# Mutations in a nanobody against a divergent 4Fe-4S mono-cluster protein

The target is a divergent 4Fe-4S mono-cluster domain-containing protein from Staphylococcaceae, possibly a single domain of it: MAKQYTGNDIDVFFEPKRCIHAAECVKNLPSVFDTSKRPWVDPSQSDADTIARVVELCPSGALTYNRKDGAPNEHHDHTEVTIGDNNEIYLRGEATIKWNDETIYVNRAILKGDANTKEYPFYTKNN

The starting binder is a 112-residue nanobody: EVQLVESGGGLVQAGGSLRLSCVASGIISSFGVQAWYRQPPGNERDWVATIMSDIIKYADSVKGRFTVSRDNAKNTLYLQMNSLEPEDTATYYCWDDVSDIWGQGTLVTVSS

The two are predicted to dock like this:
């Protein structure tokens, strides 16, 4: 369940349950991602190209965006899979995830590399 | 229905301590961005502190005296308030970004 933050040329979406590296966007674009503000994301504070680039730094896919300025949305020429030290599986690039009877489309994600995925397939800090 | 309930407020002498709790009902409030705000009598609601994952940020007026923490298993946000001053007197609210919901608040009164 993602929250939308509406901008003029770009909307940003945040899925809190997947958030494990929130520091990247706050560090790299504090004018847009400022935790002292309500809401903490204001896409009107920077251009869409800069926002898109910074959002793509989030490896889990907790932050995504949708361009409204005619420029293309997130695209990767190749989908890269990286196995993490704790059996996470990092996806960077377009992928279709089939989970139970669901189809999930992602551009970035961190999946559980083991354990029971029946309740939720994405890696979280909850454990 | 998602709700936030603050507790732990009360009357305390200057220099004292209180710990506030904010218990969230519902699944989505366990994660993401949550904050404490306070509203002094007759004034606007002021930002106090925010927690997001492993990032914690404080207003300058409370740095070093207040500590935010979170127990995700209990869906509970905490505000530990030390070295309280009369200017900390306010109704304290917790807020959840995703639901854009406030609690009903808990009153803290700091007497000189």
């Amino acid at each position: 369940m993602a929250k939308q933050y509406t901008g003029n040329d770009i909307d940003v979406f945040f899925e809190p349950k997947r958030c494990i590296h929130a520091a990247e966007c706050v560090k790299n674009l504090p004018s847009v991602f400022d935790t002292s503000k309500r809401p903490w994301v204001d896409p009107s504070q920077s251009d869409a190209d800069t926002i898109a680039r910074v959002v793509e730094l989030c490896p889990s896919g907790a932050l995504t965006y949708n361009r409204k300025d005619g420029a293309p949305n997130e695209h990767h020429d190749h989908t890269e899979v990286t196995i993490g030290d704790n059996n996470e599986i990092y996806l960077r690039g377009e992928a279709t995830i089939k989970w139970n009877d669901e189809t999930i489309y992602v551009n970035r994600a961190i999946l559980k590399g083991d354990a029971n995925t029946k309740e939720y397939p994405f890696y979280t800090k909850n454990n | 229905e998602v709700q936030l309930v603050e507790s732990g407020g009360g009357l305390v002498q200057a220099g004292g301590s209180l710990r506030l709790s904010c218990v969230a009902s519902g699944i989505i409030s366990s994660f993401g961005v949550q904050a404490w705000y306070r509203q002094p009598p007759g004034n606007e609601r002021d930002w106090v502190a925010t927690i997001m994952s492993d990032i914690i940020k404080y207003a300058d007026s409370v740095k070093g005296r207040f500590t935010v923490s979170r127990d995700n298993a209990k869906n509970t946000l905490y505000l530990q308030m030390n070295s309280l001053e009369p200017e900390d007197t306010a109704t304290y609210y917790c807020w959840d970004d995703v639901s854009d919901i406030w609690g009903q608040g808990t009153l803290v009164t700091v007497s000189s």

Residues are numbered sequentially along each chain, not by an antibody scheme. The site is mostly loops. The binder's CDR1 meets target P16, K17 and W40, CDR2 lies along target D34 to S36, and CDR3 reaches target K3, Y5, R38 and W40.

All structures and effects described here are computed predictions, unverified by experiment. Each mutant is compared with the template, the best design up to that point.

## S29E/D54G/V98F

Binding after S29E/D54G/V98F is tentatively predicted to improve. In CDR3, V98 only grazes target K3 and P16, whereas F98 rests against target M1, A2 and K3, with a backbone hydrogen bond to K3. E29 makes light contact, and G54 gives up a salt bridge to target K125. The ring's wider coverage plausibly drives the gain, though it is not tested alone. This mutant becomes the template.

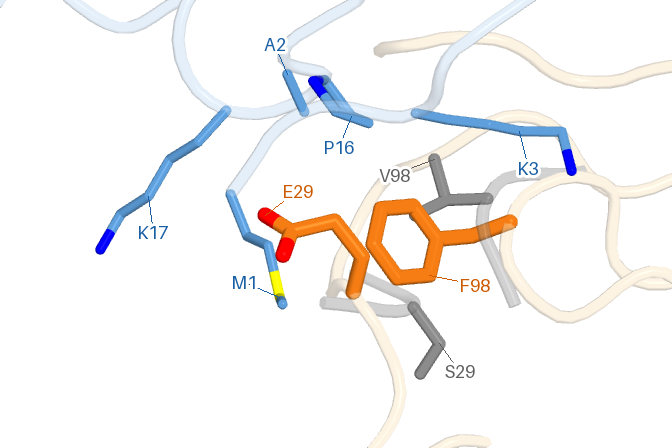
V98F and S29E beside target M1, A2, K3, P16 and K17, with old side chains gray, new ones orange and target residues blue. These views use one predicted model apiece and draw its polar contacts as dashes; the discussion ignores those that don't recur across predictions.

## E29I/G32W/D100M

There is reason to expect that E29I/G32W/D100M makes binding much weaker. No reliable complex emerges. In the template, G32 lies close to target P16, where tryptophan may not fit, and D100 forms a salt bridge to target R38 that methionine cannot make.

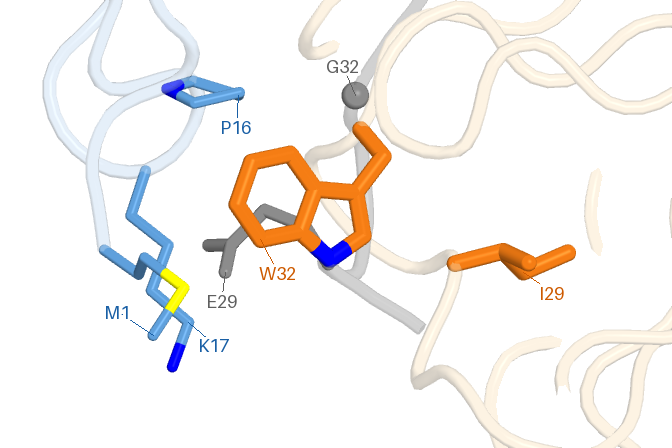
G32W and E29I near target M1, P16 and K17.

## F31N/I55L

Following F31N/I55L, the target is predicted to be bound better than by the template. F31 in CDR1 only brushes target P16, while N31 hydrogen-bonds to the backbone of target C19, which binder S53 releases. In CDR2, L55 settles against target A23, and elsewhere D97 gains a hydrogen bond to target W40. A compact polar group may suit the backbone near position 31 better than a ring. Both mutations are carried forward.

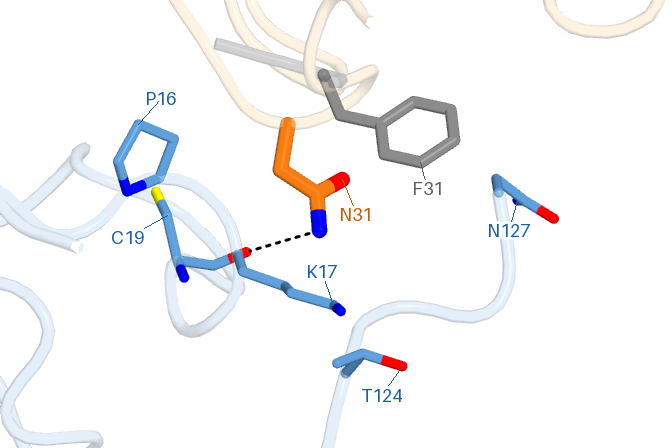
F31N among target P16, K17, C19 and T124.

## V33M/K57N/D100W

Against the template, V33M/K57N/D100W is predicted to leave a poorer binder. M33 adds target T35 to valine's contact with W40, and W100 lies against target K3 and P39. However, the salt bridges from K57 to target D34 and from D100 to target R38 both disappear, which may outweigh the added packing.

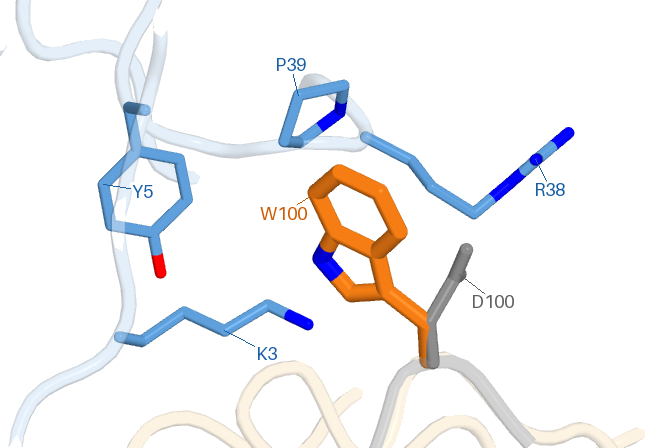
D100W with target K3, Y5, R38 and P39.

## G32Y/T50L/G54L

Modelled binding after G32Y/T50L/G54L is sharply reduced, and the binder cannot be placed with confidence. Leucine lacks the hydroxyl with which T50 can hydrogen-bond to the backbone of target T35. The glycines, near target P16 and H21, also give way to bulky residues, so crowding is another possible cause.

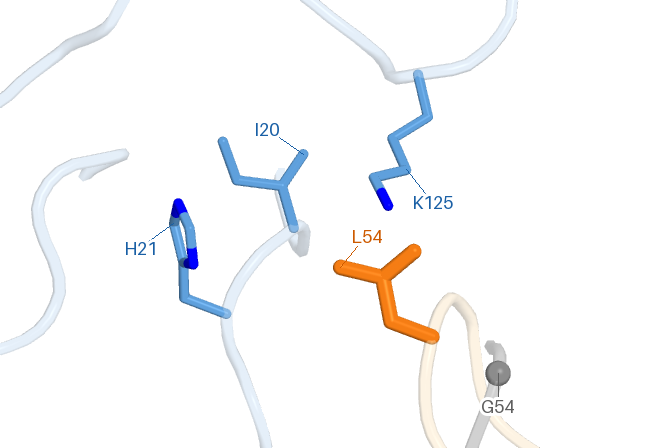
G54L near target I20, H21 and K125.

## G32A/F98D

G32A/F98D is expected to weaken binding. A32 keeps glycine's faint contact with target P16. F98 covers target M1, A2, K3 and P16, but D98 only skims M1 and K3. A negative charge near the lysine seems a poor substitute for the ring's surface.

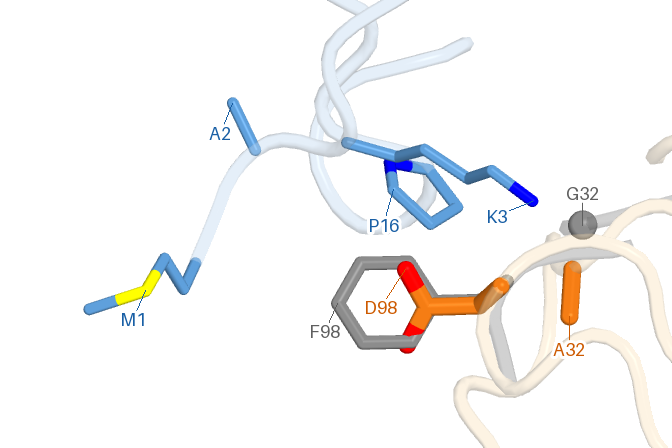
F98D and G32A with target M1, A2, K3 and P16.

## N31T/D100S

Following N31T/D100S, the target is predicted to be bound about as well as by the template, which is retained. The backbone hydrogen bond from position 31 moves from target C19 to P16. S100 trades the salt bridge with target R38 for a hydrogen bond to target K3. That bridge thus appears dispensable, at least when a small polar residue finds another partner.

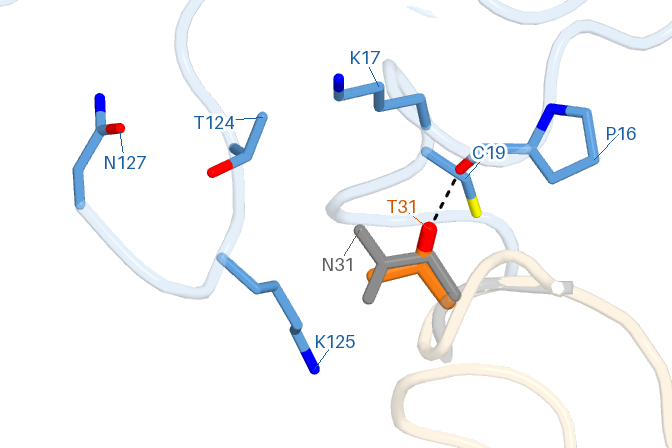
N31T near target P16, K17, C19 and T124.

## N31D/F98S/D100P

N31D/F98S/D100P is predicted to leave a far poorer binder, with no dependable bound arrangement. Aspartate cannot donate asparagine's hydrogen bond to the target C19 backbone, and S98 lacks the ring that covers the target's N-terminus. P100 removes the charge facing target R38 and may constrain CDR3. These effects cannot be separated.

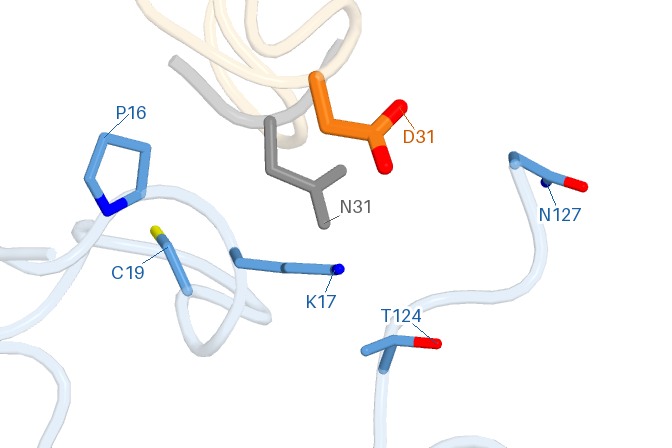
N31D, laid onto the template's pose, with target P16, K17, C19 and T124.

## V33L/I56L/S99Y

Binding after V33L/I56L/S99Y is tentatively predicted to improve. L33 in CDR1 keeps valine's contact with target W40 and extends to T35, while binder M52 gains contact with target F14. Positions 56 and 99 have no lasting target contact before or after. Fuller hydrophobic packing around W40 is the likeliest explanation, although indirect effects remain possible. All three mutations enter the template.

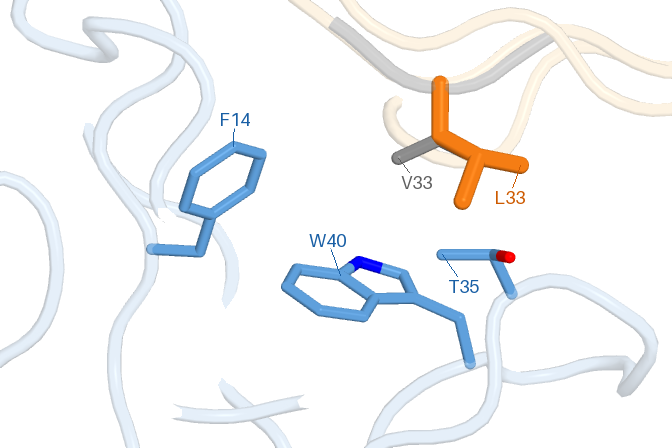
V33L with target F14, T35 and W40.

## E29W/T50H/D100F

There is reason to expect that E29W/T50H/D100F makes binding much weaker. The model finds no convincing complex. Rings replace E29 against target P16, T50 against target T35 and D100 opposite target R38. Histidine may be too large to reproduce threonine's close backbone hydrogen bond, but any of the three could be responsible.

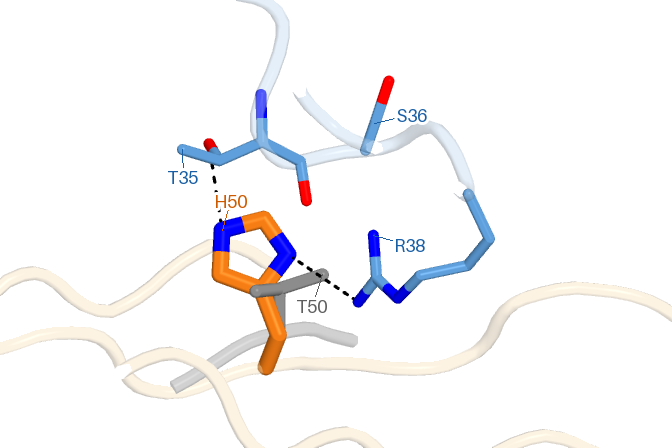
T50H beside target T35, S36 and R38.

## S30A/W95L/F98S

Following S30A/W95L/F98S, the target is predicted to be bound worse than by the template. Position 30 stays clear of the target, and L95 still meets target R38, though without an aromatic face. S98 keeps only slight contact with target K3 and P16, and neighbouring D97 loses its hydrogen bond to target W40 and its packing against K3 and Y5. The large CDR3 side chains may therefore help seat D97.

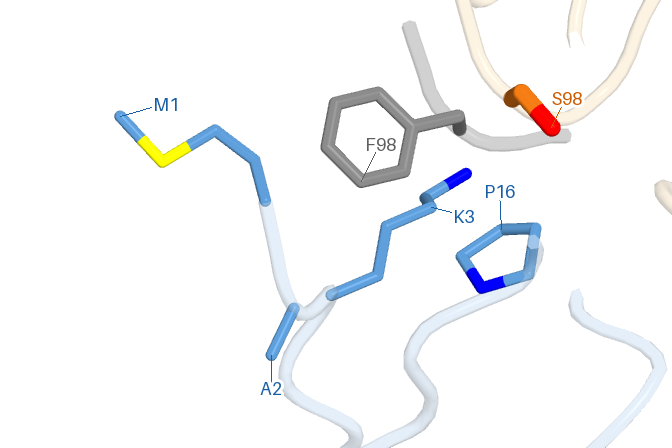
F98S with target M1, A2, K3 and P16.

## N31S/G32A/S53H

N31S/G32A/S53H is predicted to leave binding essentially unchanged, so the template stays. In this template, N31 and G32 touch the target only lightly. S31 and A32 both sit against target P16, and H53 reaches target K125, which serine does not. Small residues seem tolerated at 31 and 32, but the new contacts bring no net gain.

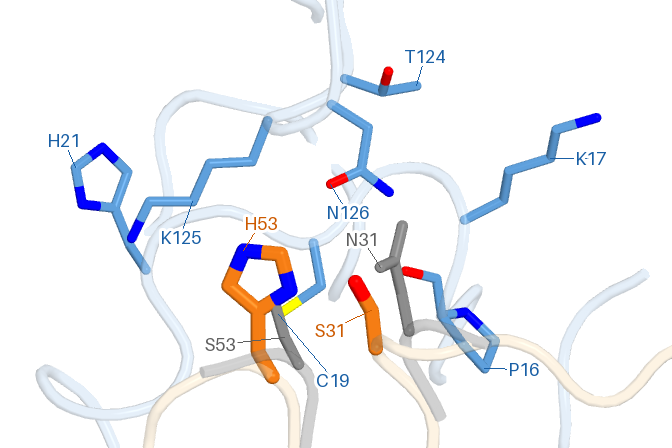
N31S and S53H near target P16, C19, H21 and K125.

## G32R/L33R/G54Y

Predicted binding after G32R/L33R/G54Y is greatly reduced, and no binding mode is well supported. Long, charged arginines replace G32 beside target F14 and P16 and L33 against target T35 and W40, probably a poor match for this largely nonpolar patch. Y54 adds bulk where glycine makes no steady contact.

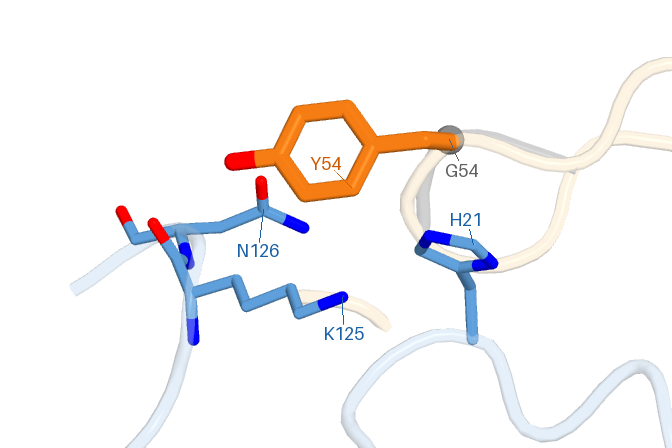
G54Y, laid onto the template's pose, near target H21, K125 and N126.

## E29F/L55R/F98N

E29F/L55R/F98N is expected to make binding much weaker. F29 loses glutamate's contact with target P16, and position 55 shifts from grazing target T35 to lying against A23. N98 keeps P16 but leaves target M1, A2 and K3, and D97 no longer packs against K3. The result again fits a preference for phenylalanine at 98, although the other mutations may add to the loss.

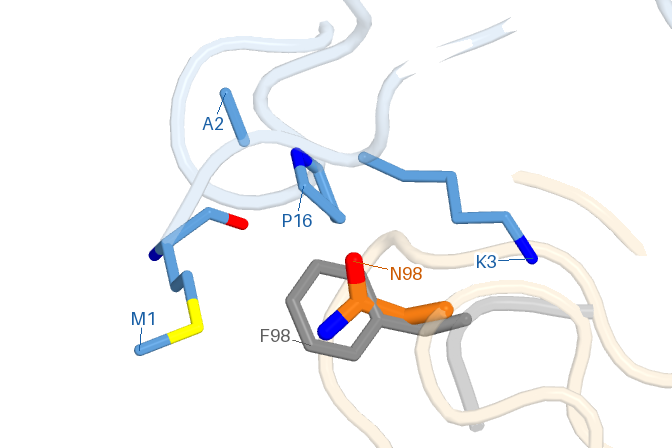
F98N with target M1, A2, K3 and P16.

## K57L/D100N

Following K57L/D100N, the target is predicted to be bound far worse than by the template. L57 contacts target T35 in place of lysine's salt bridge to D34 and contact with S36. N100 only brushes target K3 and R38. Both salt bridges are gone, and since D100S was tolerated in an earlier mutant, losing K57 may be the costlier change.

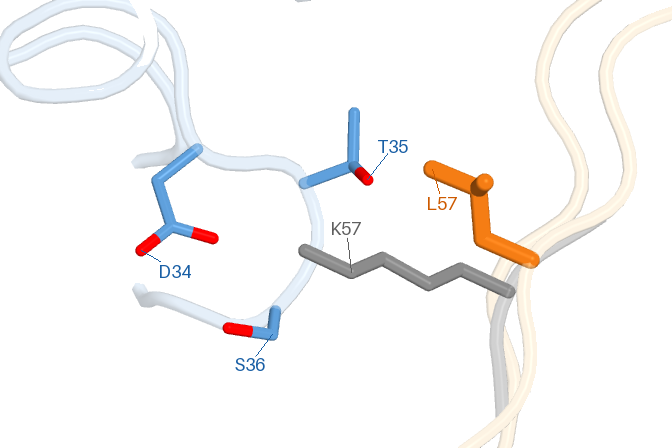
K57L beside target D34, T35 and S36.

## N31R/L33Y/D100M

Against the template, N31R/L33Y/D100M is predicted to leave a much poorer binder. Y33 keeps leucine's contacts and adds hydrogen bonds to the backbone of target T35 and K37, while R31 remains loosely engaged. M100 exchanges the target R38 salt bridge for contact with target K3, and D97 loses its backbone hydrogen bond and packing there. Tyrosine's new bonds apparently cannot offset the disturbance of CDR3.

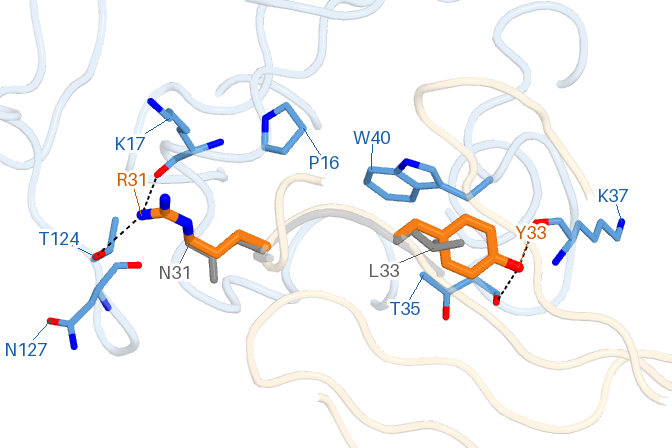
L33Y and N31R with target P16, T35, K37, W40 and T124.

## L33F/D97E

Modelled binding after L33F/D97E is strongly reduced. F33 meets target T35 and W40, as leucine does. E97 gains a salt bridge to target K3 but loses aspartate's hydrogen bond to W40 and its packing against Y5. Binder E29 and K57 also lose contact with target P16 and S36, respectively. Two larger side chains beside W40 may shift the binder, though the contacts only partly explain so large a drop.

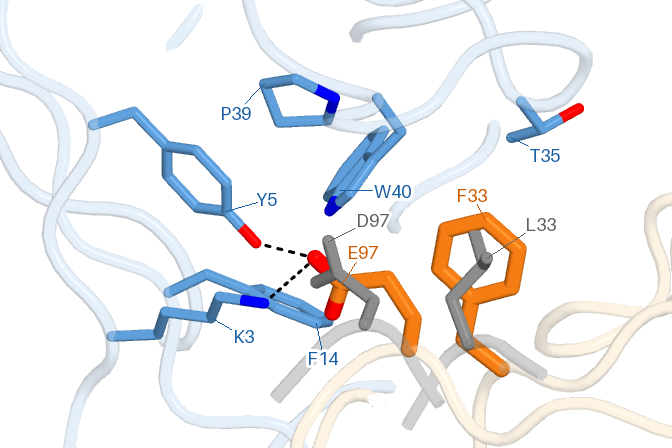
D97E and L33F with target K3, Y5, T35 and W40.

## L33N/T50L/S53H

There is reason to expect that L33N/T50L/S53H makes binding far weaker, and the binder's position becomes uncertain. N33 puts a polar amide where leucine meets target W40, and L50 cannot form threonine's hydrogen bond to target T35. S53H was tolerated in an earlier mutant, which points toward the other two mutations.

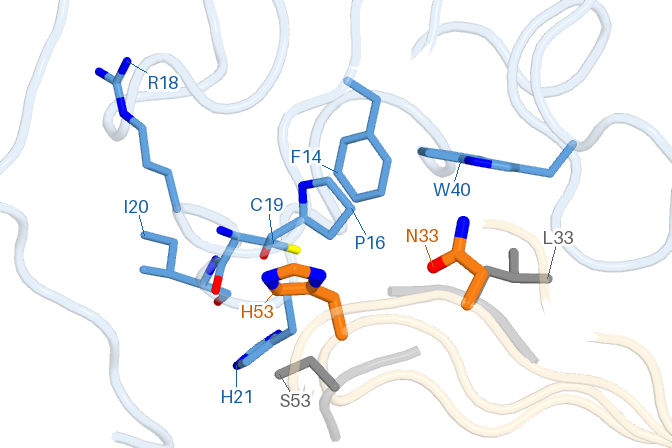
S53H and L33N, laid onto the template's pose, near target F14, C19, H21 and W40.

## The best design and what the target favors

The best design carries S29E/F31N/V33L/D54G/I55L/I56L/V98F/S99Y. It is predicted to bind far better than the starting nanobody, with moderate confidence in the modelled interface.

Its sequence is: EVQLVESGGGLVQAGGSLRLSCVASGIIESNGLQAWYRQPPGNERDWVATIMSGLLKYADSVKGRFTVSRDNAKNTLYLQMNSLEPEDTATYYCWDDFYDIWGQGTLVTVSS

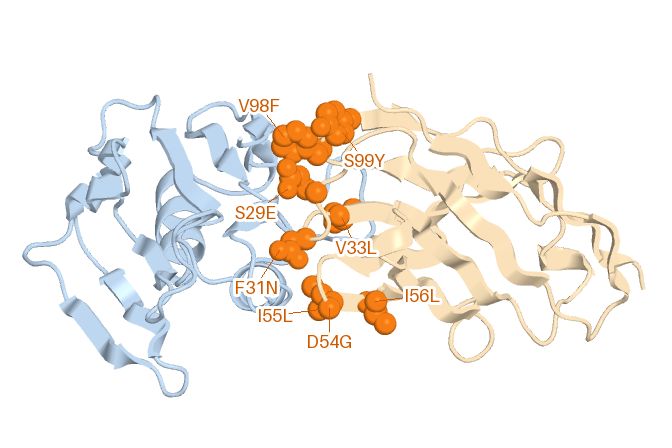
The final complex, with the target pale blue, the binder pale orange and side chains that differ from the start as orange spheres.

Because mutations are always combined, preferences at single positions remain inferences. In CDR3, the predictions favor phenylalanine at 98 to cover target M1, A2, K3 and P16, and a short aspartate at 97 to hydrogen-bond with target K3, Y5 and W40. Target R38 is met by binder W95, W102 and D100, with serine a tolerated alternative at 100.

Around target F14, T35 and W40, they favor medium-sized aliphatic side chains, namely L33 alongside M52. Along target D34 to S36, they favor T50 for its hydrogen bond to the backbone and K57 for its positive charge, with framework W47 against S36. Near target P16, they favor a small, neutral polar residue at 31 and glycine or alanine at 32.

The predictions argue against bulk at 32, small polar residues at 98, aromatic or polar residues at 33, nonpolar residues at 100, and replacing T50, K57 or D97. New contacts often fail to help when established ones are lost in exchange.